The target was a SnoaL-like domain-containing protein from Shinella.

Target sequence: MTADGETAVRAAVERPSHRLLSKDARIDDELEDDALPVGSEMGERAEGRKAIALLFAGLMTKPRTVRWAWDRLDVATEGDVAWIFADGNALPGENGGESAVPYRLSGVRRRRGDTWRWRLFHRSEPAAG

Starting minibinder: GGIAIEIEESKEPGHVWVNAAISRKNGSLIMADVEVPKSDMEQTKRDIIKIFEKLKDGSNKSIINAVEKMAKKHGYNVIINEFKSR

Folding the sequences together gives this model.
Amino acid sequence: MTADGETAVRAAVERPSHRLLSKDARIDDELEDDALPVGSEMGERAEGRKAIALLFAGLMTKPRTVRWAWDRLDVATEGDVAWIFADGNALPGENGGESAVPYRLSGVRRRRGDTWRWRLFHRSEPAAG
Amino acid sequence: GGIAIEIEESKEPGHVWVNAAISRKNGSLIMADVEVPKSDMEQTKRDIIKIFEKLKDGSNKSIINAVEKMAKKHGYNVIINEFKSR
Repeated sequence: MTADGETAVRAAVERPSHRLLSKDARIDDELEDDALPVGSEMGERAEGRKAIALLFAGLMTKPRTVRWAWDRLDVATEGDVAWIFADGNALPGENGGESAVPYRLSGVRRRRGDTWRWRLFHRSEPAAG
Repeated sequence: GGIAIEIEESKEPGHVWVNAAISRKNGSLIMADVEVPKSDMEQTKRDIIKIFEKLKDGSNKSIINAVEKMAKKHGYNVIINEFKSR
């Protein structure tokens, strides 16, 4: 059985969306208790397990689905810590007729036992020139 | 394309999640998670790989439909999504 490393990294990057789109309660397991998810808009951050849970609960009630298409994935791993950088686009698809919006993902994943979770998950839009 | 599978314990006693992903030639990614009894884990991994390989030249919909059909036949819970490239 083949475990393709590039596909595994892509899956890790997409898994939060995979779980949100399906209202999968396992989304709570994606981030560590002390993780810092940060979005692209002012005020889009959550600190601590309670705030993170509220953020995801709010996201799960929205009818909008946002997908990302990542063109580049860079991964570095040292022991139980991995750094991930991704370049790509957000594809807002709920209303049809999509315009791609450039997006970046920077993140840190940490292994505890056999499980990797996000310690930092930061999505941003590059500034318009 | 490339295939990745990982196993995750389920909150349902005696069950595991088989979390599978396939990278497609068109740049999309299909992610399919199937919740199965632990005794079915290895067979489910083999069945998913067989579906992915048999339908590698087919549409994303054909792969999705085949995984959903397999899960329905056995009464497994399944979560599947498609993530497209630009």

All structures and mutational effects described here came from computation, with no experimental measurement.

The first variant put leucine in place of the binder's Lys84, and it was predicted to leave the stability of the complex about the same. This loop lysine only grazed the target near Trp68 and Ala69, and leucine made no firmer contact. The starting design remained the template, the sequence on which further mutations were made.

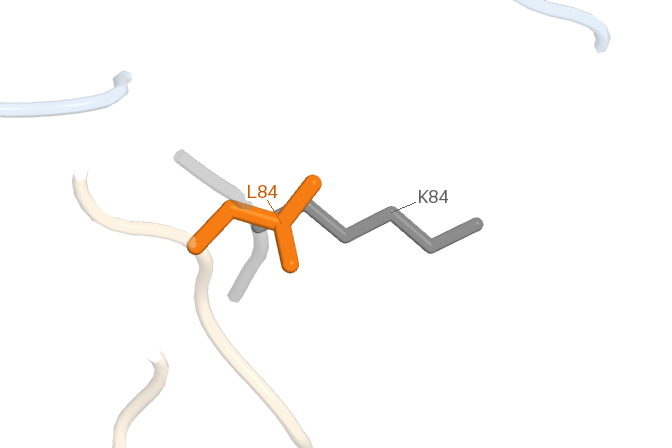
Leucine in place of Lys84, with the old side chain gray and the new one orange; target residues, blue in the close-ups, are too distant to appear here. Dashes in these pictures mark polar contacts in a single prediction; the text follows the consensus of the predictions, so the two can differ.

Valine in place of the binder's Glu82, on the fourth strand, likewise had no appreciable predicted effect. Both residues hydrogen-bonded to the target's Arg67 through their backbone, which probably explained why the side chain mattered little. The template was unchanged.

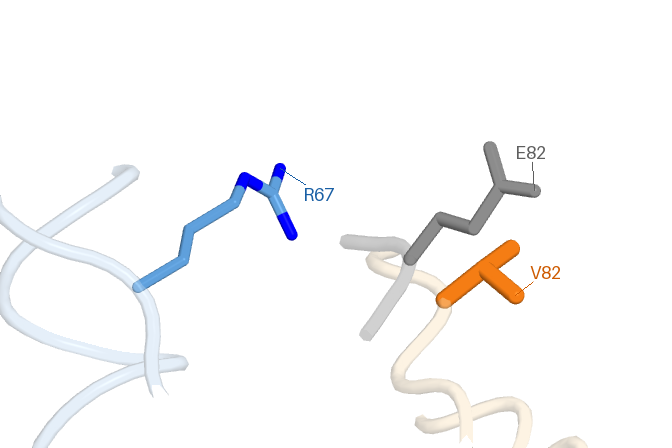
Valine in place of Glu82, with the target's Arg67.

Next door, tyrosine in place of Asn81 was predicted to stabilize the complex. Asparagine had hydrogen-bonded to the target's His18 and Ser22 and rested against His18 and Leu21. Tyrosine kept the packing on His18 and formed a hydrogen bond to Arg26, plausibly because it combines a broad ring with a far-reaching polar tip. The binder's first strand also gained contacts: Glu6 paired with the target's Arg109 and lay against Trp116, while Ile7 made a backbone hydrogen bond with the target's Asp114. This variant became the template.

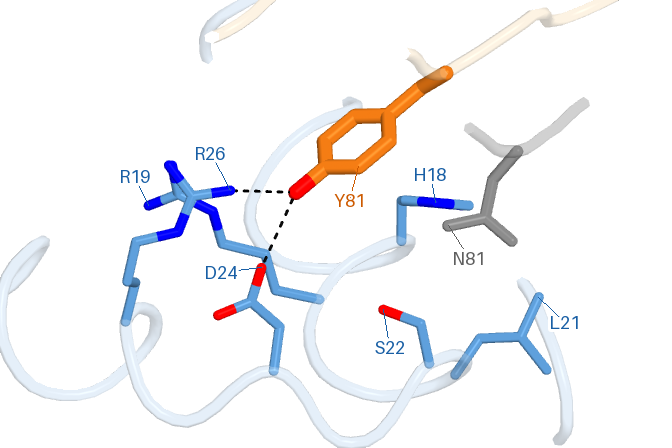
Tyrosine in place of Asn81, among the target's His18, Arg19, Leu21, Ser22, Asp24 and Arg26.

Lysine in place of the binder's Ala21, together with phenylalanine in place of Tyr81, was predicted to destabilize the complex severely. No reliable binding arrangement emerged. Ala21 had sat at the fringe of the target's Thr7 and Ala11, where a long, charged side chain might not fit, and phenylalanine lacks the hydroxyl that could bond to Arg26. Either change could have been responsible, and neither was kept.

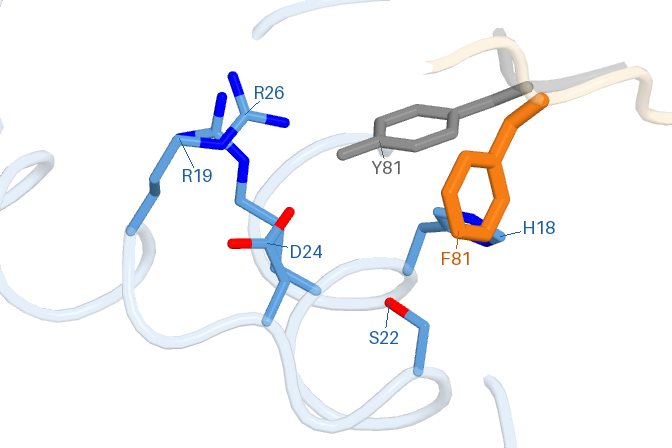
Phenylalanine in place of Tyr81, overlaid on the template's pose, with the target's His18, Arg19, Ser22, Asp24 and Arg26.

With glutamine in place of the binder's Ala4 and tyrosine in place of Met31, the prediction was a large destabilization. Again the binder could not be placed with confidence. Ala4 had nestled against the target's Thr7 and Ala8, and Met31 against Ala11 and Arg15. Larger side chains may have crowded this helical surface, though their separate effects were unknown. The pair was dropped.

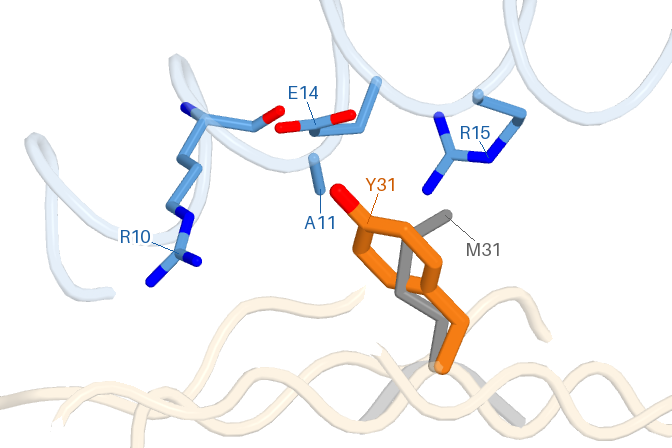
Tyrosine in place of Met31, overlaid on the template's pose, with the target's Arg10, Ala11, Glu14 and Arg15.

The next variant carried isoleucine in place of the binder's Asn19 and aspartate in place of Phe83, and it was predicted to stabilize the complex. Asn19 had only skimmed a cluster of target arginines, whereas isoleucine packed against Arg15, whose long hydrocarbon stem can suit a nonpolar partner. Position 83 was harder to explain: phenylalanine had lain against the target's Glu14 and His18, and aspartate brought a negative charge close to that glutamate. Meanwhile Tyr81 lost its bond to the target's Arg26. Neither mutation could be credited alone, and both entered the template.

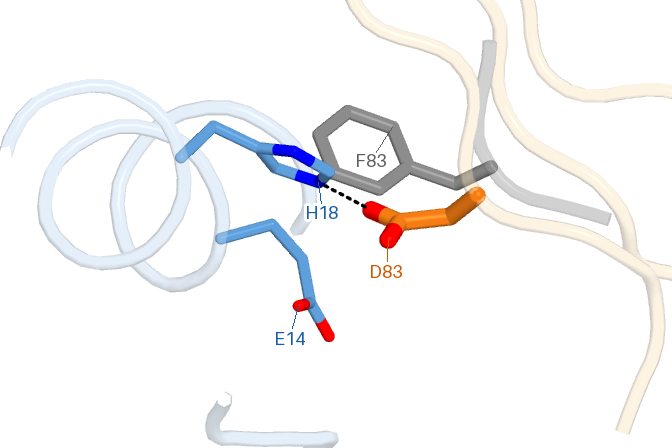
Aspartate in place of Phe83, with the target's Glu14 and His18.

Lysine in place of Glu8, on the binder's first strand, was predicted to destabilize the complex greatly. The glutamate had formed salt bridges with the target's Arg19 and Arg26, despite lying near Asp29. Lysine abandoned these, paired with Glu30 and approached the positive Arg109. The binder's Lys11 also lost its salt bridge to Asp29. Finding one acidic partner apparently could not repay the loss of the arginines, and Glu8 stayed.

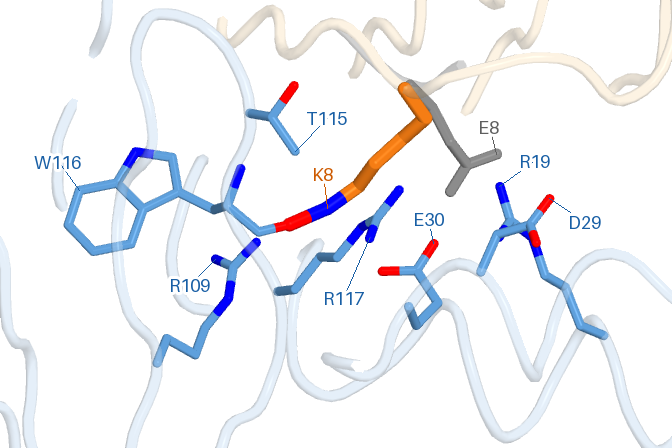
Lysine in place of Glu8, with the target's Arg19, Asp29, Glu30 and Arg109 among the surrounding residues.

A large predicted destabilization also followed from arginine in place of Glu8. It reached the target's Glu30, packed on Thr115 and bonded to the backbone of Trp116, but its charge sat near Arg15, Arg19, Arg109 and Arg117. The backbone link from the binder's Ile7 to the target's Asp114 disappeared too. Such a basic neighborhood seemed to call for an acid, and the template kept its glutamate.

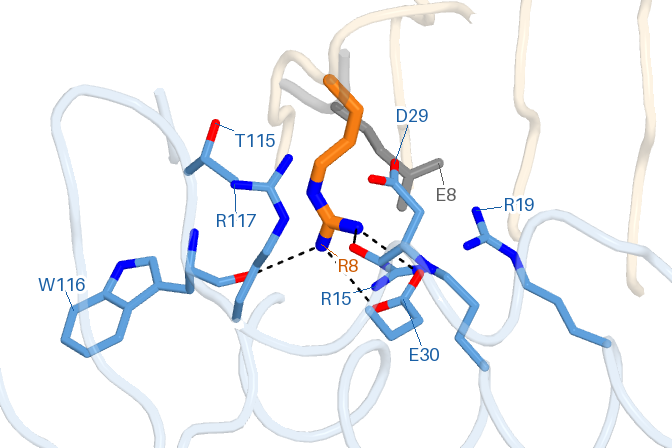
Arginine in place of Glu8, near the target's Arg15, Arg19, Glu30, Thr115, Trp116 and Arg117.

Glutamate in place of the binder's Ser23, combined with aspartate in place of Tyr81, was predicted to destabilize the complex. Glutamate preserved serine's hydrogen bond to the target's Thr7 and added a salt bridge to Arg10. In this template, however, Tyr81 packed on the target's His18 and Arg19 and hydrogen-bonded to Ser22 and Asp24, while the short aspartate hardly reached His18. Losing the ring was the likelier cause, although it was not tested alone. Both mutations were set aside.

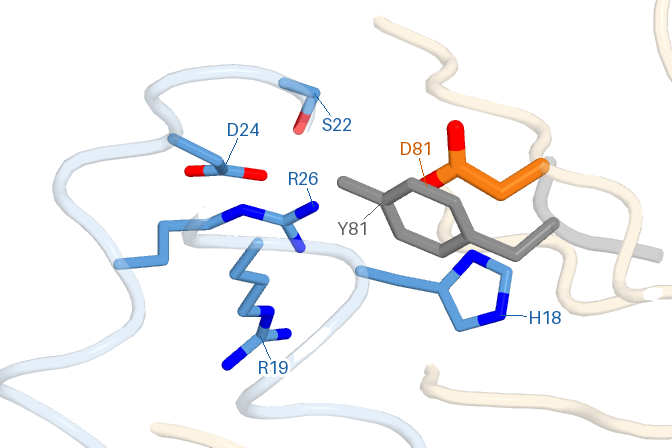
Aspartate in place of Tyr81, with the target's His18, Arg19, Ser22, Asp24 and Arg26.

Predicted stability hardly moved with threonine in place of the binder's Ile79. Both side chains merely brushed the target's Asp24 and Arg26, so there was probably little to gain or lose. Isoleucine was retained.

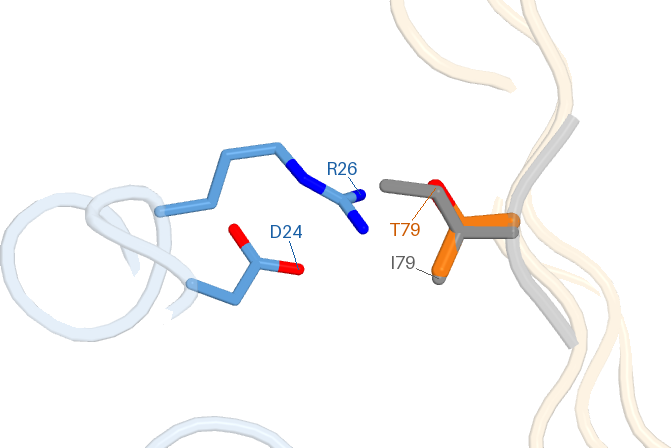
Threonine in place of Ile79, with the target's Asp24 and Arg26.

Arginine in place of Glu8 returned, now alongside alanine in place of Ile79, and the pair was predicted to destabilize the complex. Alanine remained as peripheral as isoleucine. Arginine formed salt bridges with the target's Asp29 and Glu30, but gave up those to Arg19 and Arg26 and still faced Arg15, Arg109 and Arg117. The second acidic partner might explain why the penalty was milder than with arginine alone. The template stood.

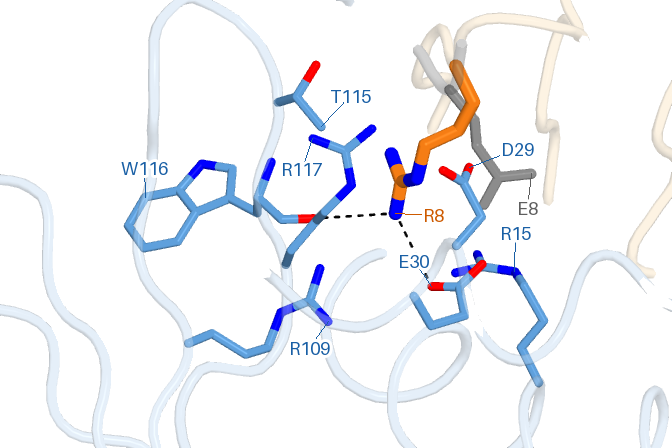
Arginine in place of Glu8 in the double mutant, near the target's Arg15, Asp29, Glu30, Arg109 and Arg117.

Threonine in place of Ser23, on the binder's second strand, was predicted to be essentially neutral. Both residues carry a hydroxyl, and both hydrogen-bonded to the target's Thr7. The extra methyl group brought no evident benefit, so serine stayed.

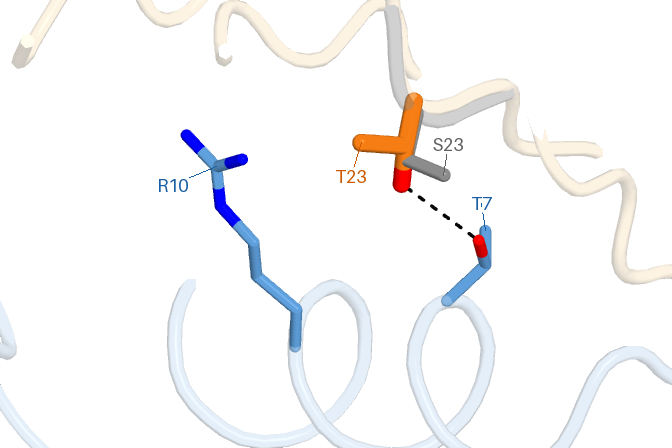
Threonine in place of Ser23, with the target's Thr7 and Arg10.

Aspartate in place of the binder's Glu9 made no real difference to predicted stability. It formed a salt bridge with the target's Arg117, which glutamate had only approached, while the binder's Met31 lost its packing on the target's Glu14. A new salt bridge thus did not guarantee an improvement, and the mutation was not adopted.

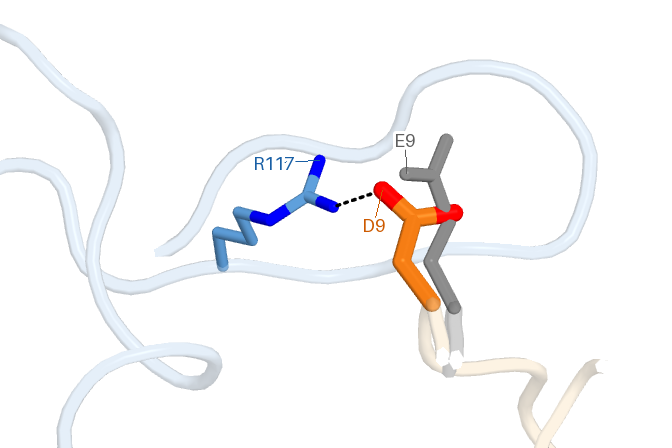
Aspartate in place of Glu9, with the target's Arg117.

A variant with glycine in place of the binder's Ala4 and tyrosine in place of Asp33 was predicted to destabilize the complex sharply. Glycine gave up the packing on the target's Thr7 and Ala8. Asp33, on the third strand, had formed salt bridges with the target's Arg19 and Arg26; tyrosine instead engaged Arg15, His18 and the backbone of Pro16. The whole binder shifted, breaking the salt bridges from its Glu6 to Arg109 and its Glu8 to Arg26. Removing an acidic anchor was a plausible cause, but glycine could also have contributed. Neither was carried forward.

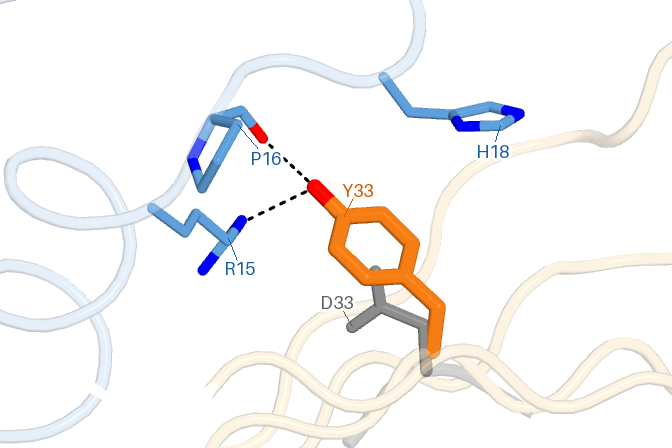
Tyrosine in place of Asp33, with the earlier binder overlaid on the new pose and the target's Arg15, Pro16 and His18 shown.

Aspartate in place of the binder's Ala4, together with asparagine in place of Lys84, was predicted to stabilize the complex. The local contacts gave little explanation: aspartate packed on the target's Thr7 and Ala8 as alanine had, and neither residue at 84 held a steady contact. Elsewhere, the backbone of the binder's Gly2 and Ile3 hydrogen-bonded to the target's Thr7 and Asp4, respectively, and the binder's Asp83 gained a salt bridge to Arg10, although Tyr81 lost its bond to Ser22. Both mutations made the binder more negative, which may have suited this arginine-rich face. The pair went into the template.

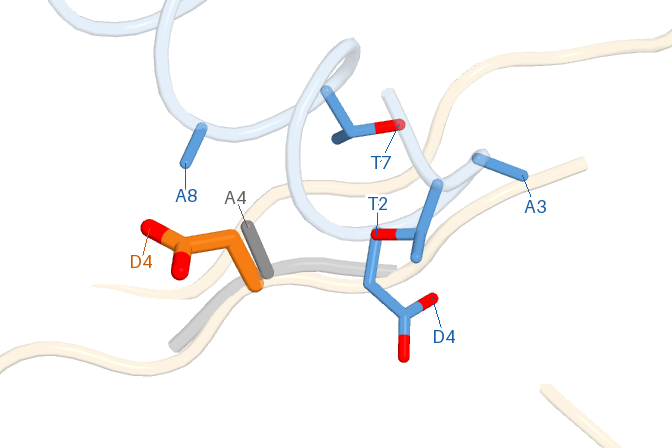
Aspartate in place of the binder's Ala4, with the target's Thr2, Ala3, Asp4, Thr7 and Ala8.

For arginine in place of both Glu9 and Leu29 on the binder, the prediction was severe destabilization. No dependable pose was found. In this template Glu9 paired with the target's Arg117, and Leu29 packed against Arg10 and Ala11. Each mutation therefore put a positive charge where a target arginine had been the partner, and repulsion at either site could have been to blame. Both were discarded.

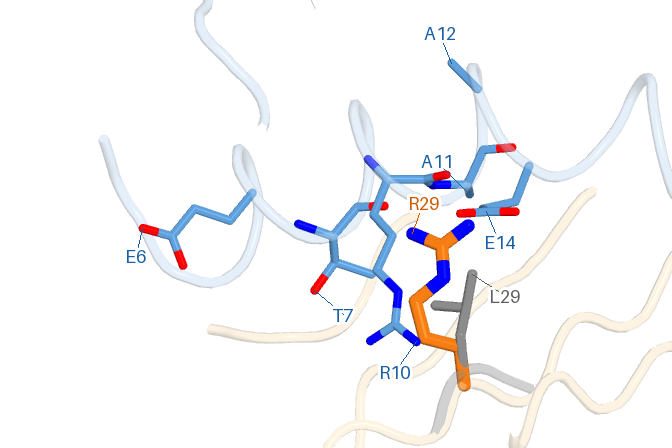
Arginine in place of Leu29, overlaid on the template's pose, with nearby target residues including Thr7, Arg10, Ala11 and Glu14.

Leucine in place of the binder's Ile79, with tyrosine in place of Glu82, was predicted to destabilize the complex. Leucine stayed at the margin of the target's Asp24 and Arg26, and tyrosine found no stable partner where glutamate had grazed His18. These contacts did not account for the result, though farther away the binder's Glu8 lost its salt bridge to Arg26. The template was left as it was.

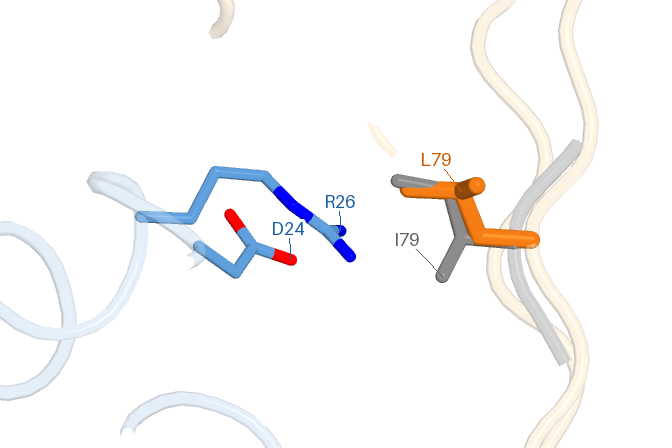
Leucine in place of Ile79, with the target's Asp24 and Arg26.

Valine in place of the binder's Glu8 was predicted to destabilize the complex. It removed the like-charge encounter with the target's Asp29 and Glu30, but also the salt bridges to Arg19 and Arg26, leaving only glancing contact with Thr115 and Arg117. Since even an uncharged replacement was costly, the glutamate appeared to contribute in its own right, and it was kept.

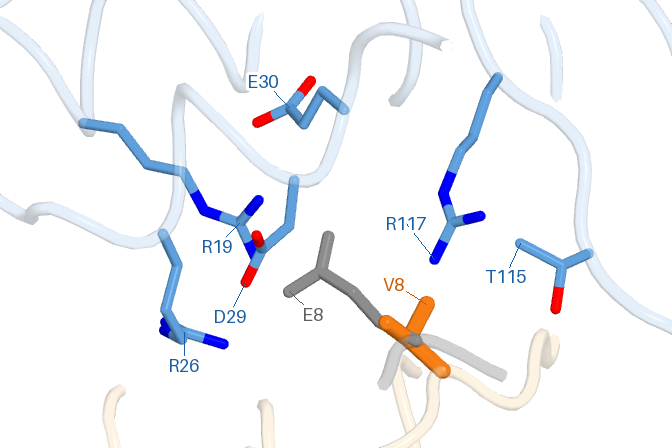
Valine in place of Glu8, with the target's Arg19, Arg26, Asp29, Glu30, Thr115 and Arg117.

Arginine in place of the binder's Asp83 was predicted to destabilize the complex. By now the aspartate formed salt bridges with the target's Arg10 and Arg67 and a hydrogen bond with His18, despite the nearby Glu14. Arginine paired with Glu14 but brought its charge close to Arg67, and the binder's Tyr81 lost contacts with Arg19, Ser22 and Asp24. As at position 8, the surrounding arginines seemed to matter more than the neighboring acid. Aspartate remained.

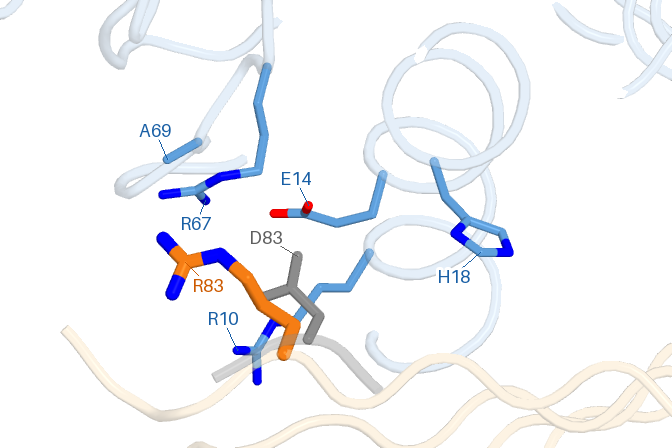
Arginine in place of Asp83, with the target's Arg10, Glu14, His18, Arg67 and Ala69.

The best design overall was therefore the template with aspartate in place of Ala4, isoleucine in place of Asn19, tyrosine in place of Asn81, aspartate in place of Phe83 and asparagine in place of Lys84. It was predicted to form a far more stable complex than the starting design, with a confidently modelled interface.

Final minibinder: GGIDIEIEESKEPGHVWVIAAISRKNGSLIMADVEVPKSDMEQTKRDIIKIFEKLKDGSNKSIINAVEKMAKKHGYNVIIYEDNSR

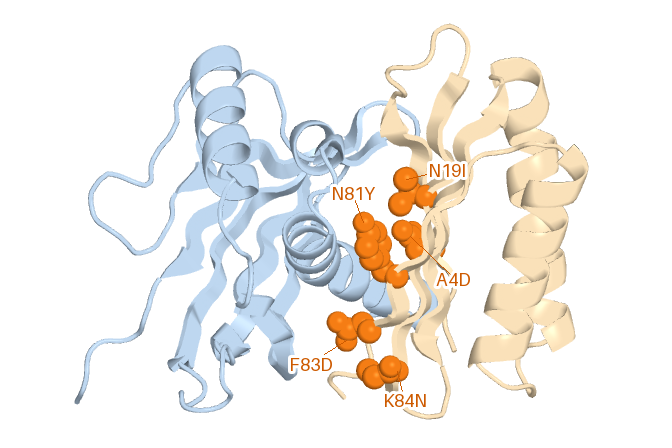
The final complex, with the target pale blue, the binder pale orange and the side chains that differ from the start shown as orange spheres.

Taken together, the predictions favored a binder that met this target's arginines with acidic side chains. The clearest cases were the binder's Glu8, facing Arg19 and Arg26, and Asp83, facing Arg10 and Arg67. Its Asp33 shared Arg19 and Arg26, while Glu6 and Glu9 reached Arg109 and Arg117, though their individual importance was less certain. At binder position 81 the predictions favored tyrosine, with a ring to lie on the target's His18 and a hydroxyl for nearby polar groups.

Along the target's helical surface from Thr7 to His18, the favored design packed nonpolar side chains from Ile19, Leu29 and Met31, with a compact residue at position 4 and a small hydroxyl-bearing one at 23. Backbone hydrogen bonds from the binder's Gly2, Ile3, Ile7 and Gly27 added support, whereas single substitutions at 79, 82 and 84 mattered little. The predictions argued against a positive charge at 8 or 83, even with a target acid within reach, and against a neutral valine at 8. On the weaker evidence of paired mutations, they also discouraged arginine at 9 or 29, added bulk at 21 or 31, glycine or glutamine at 4, and giving up Asp33 or Tyr81.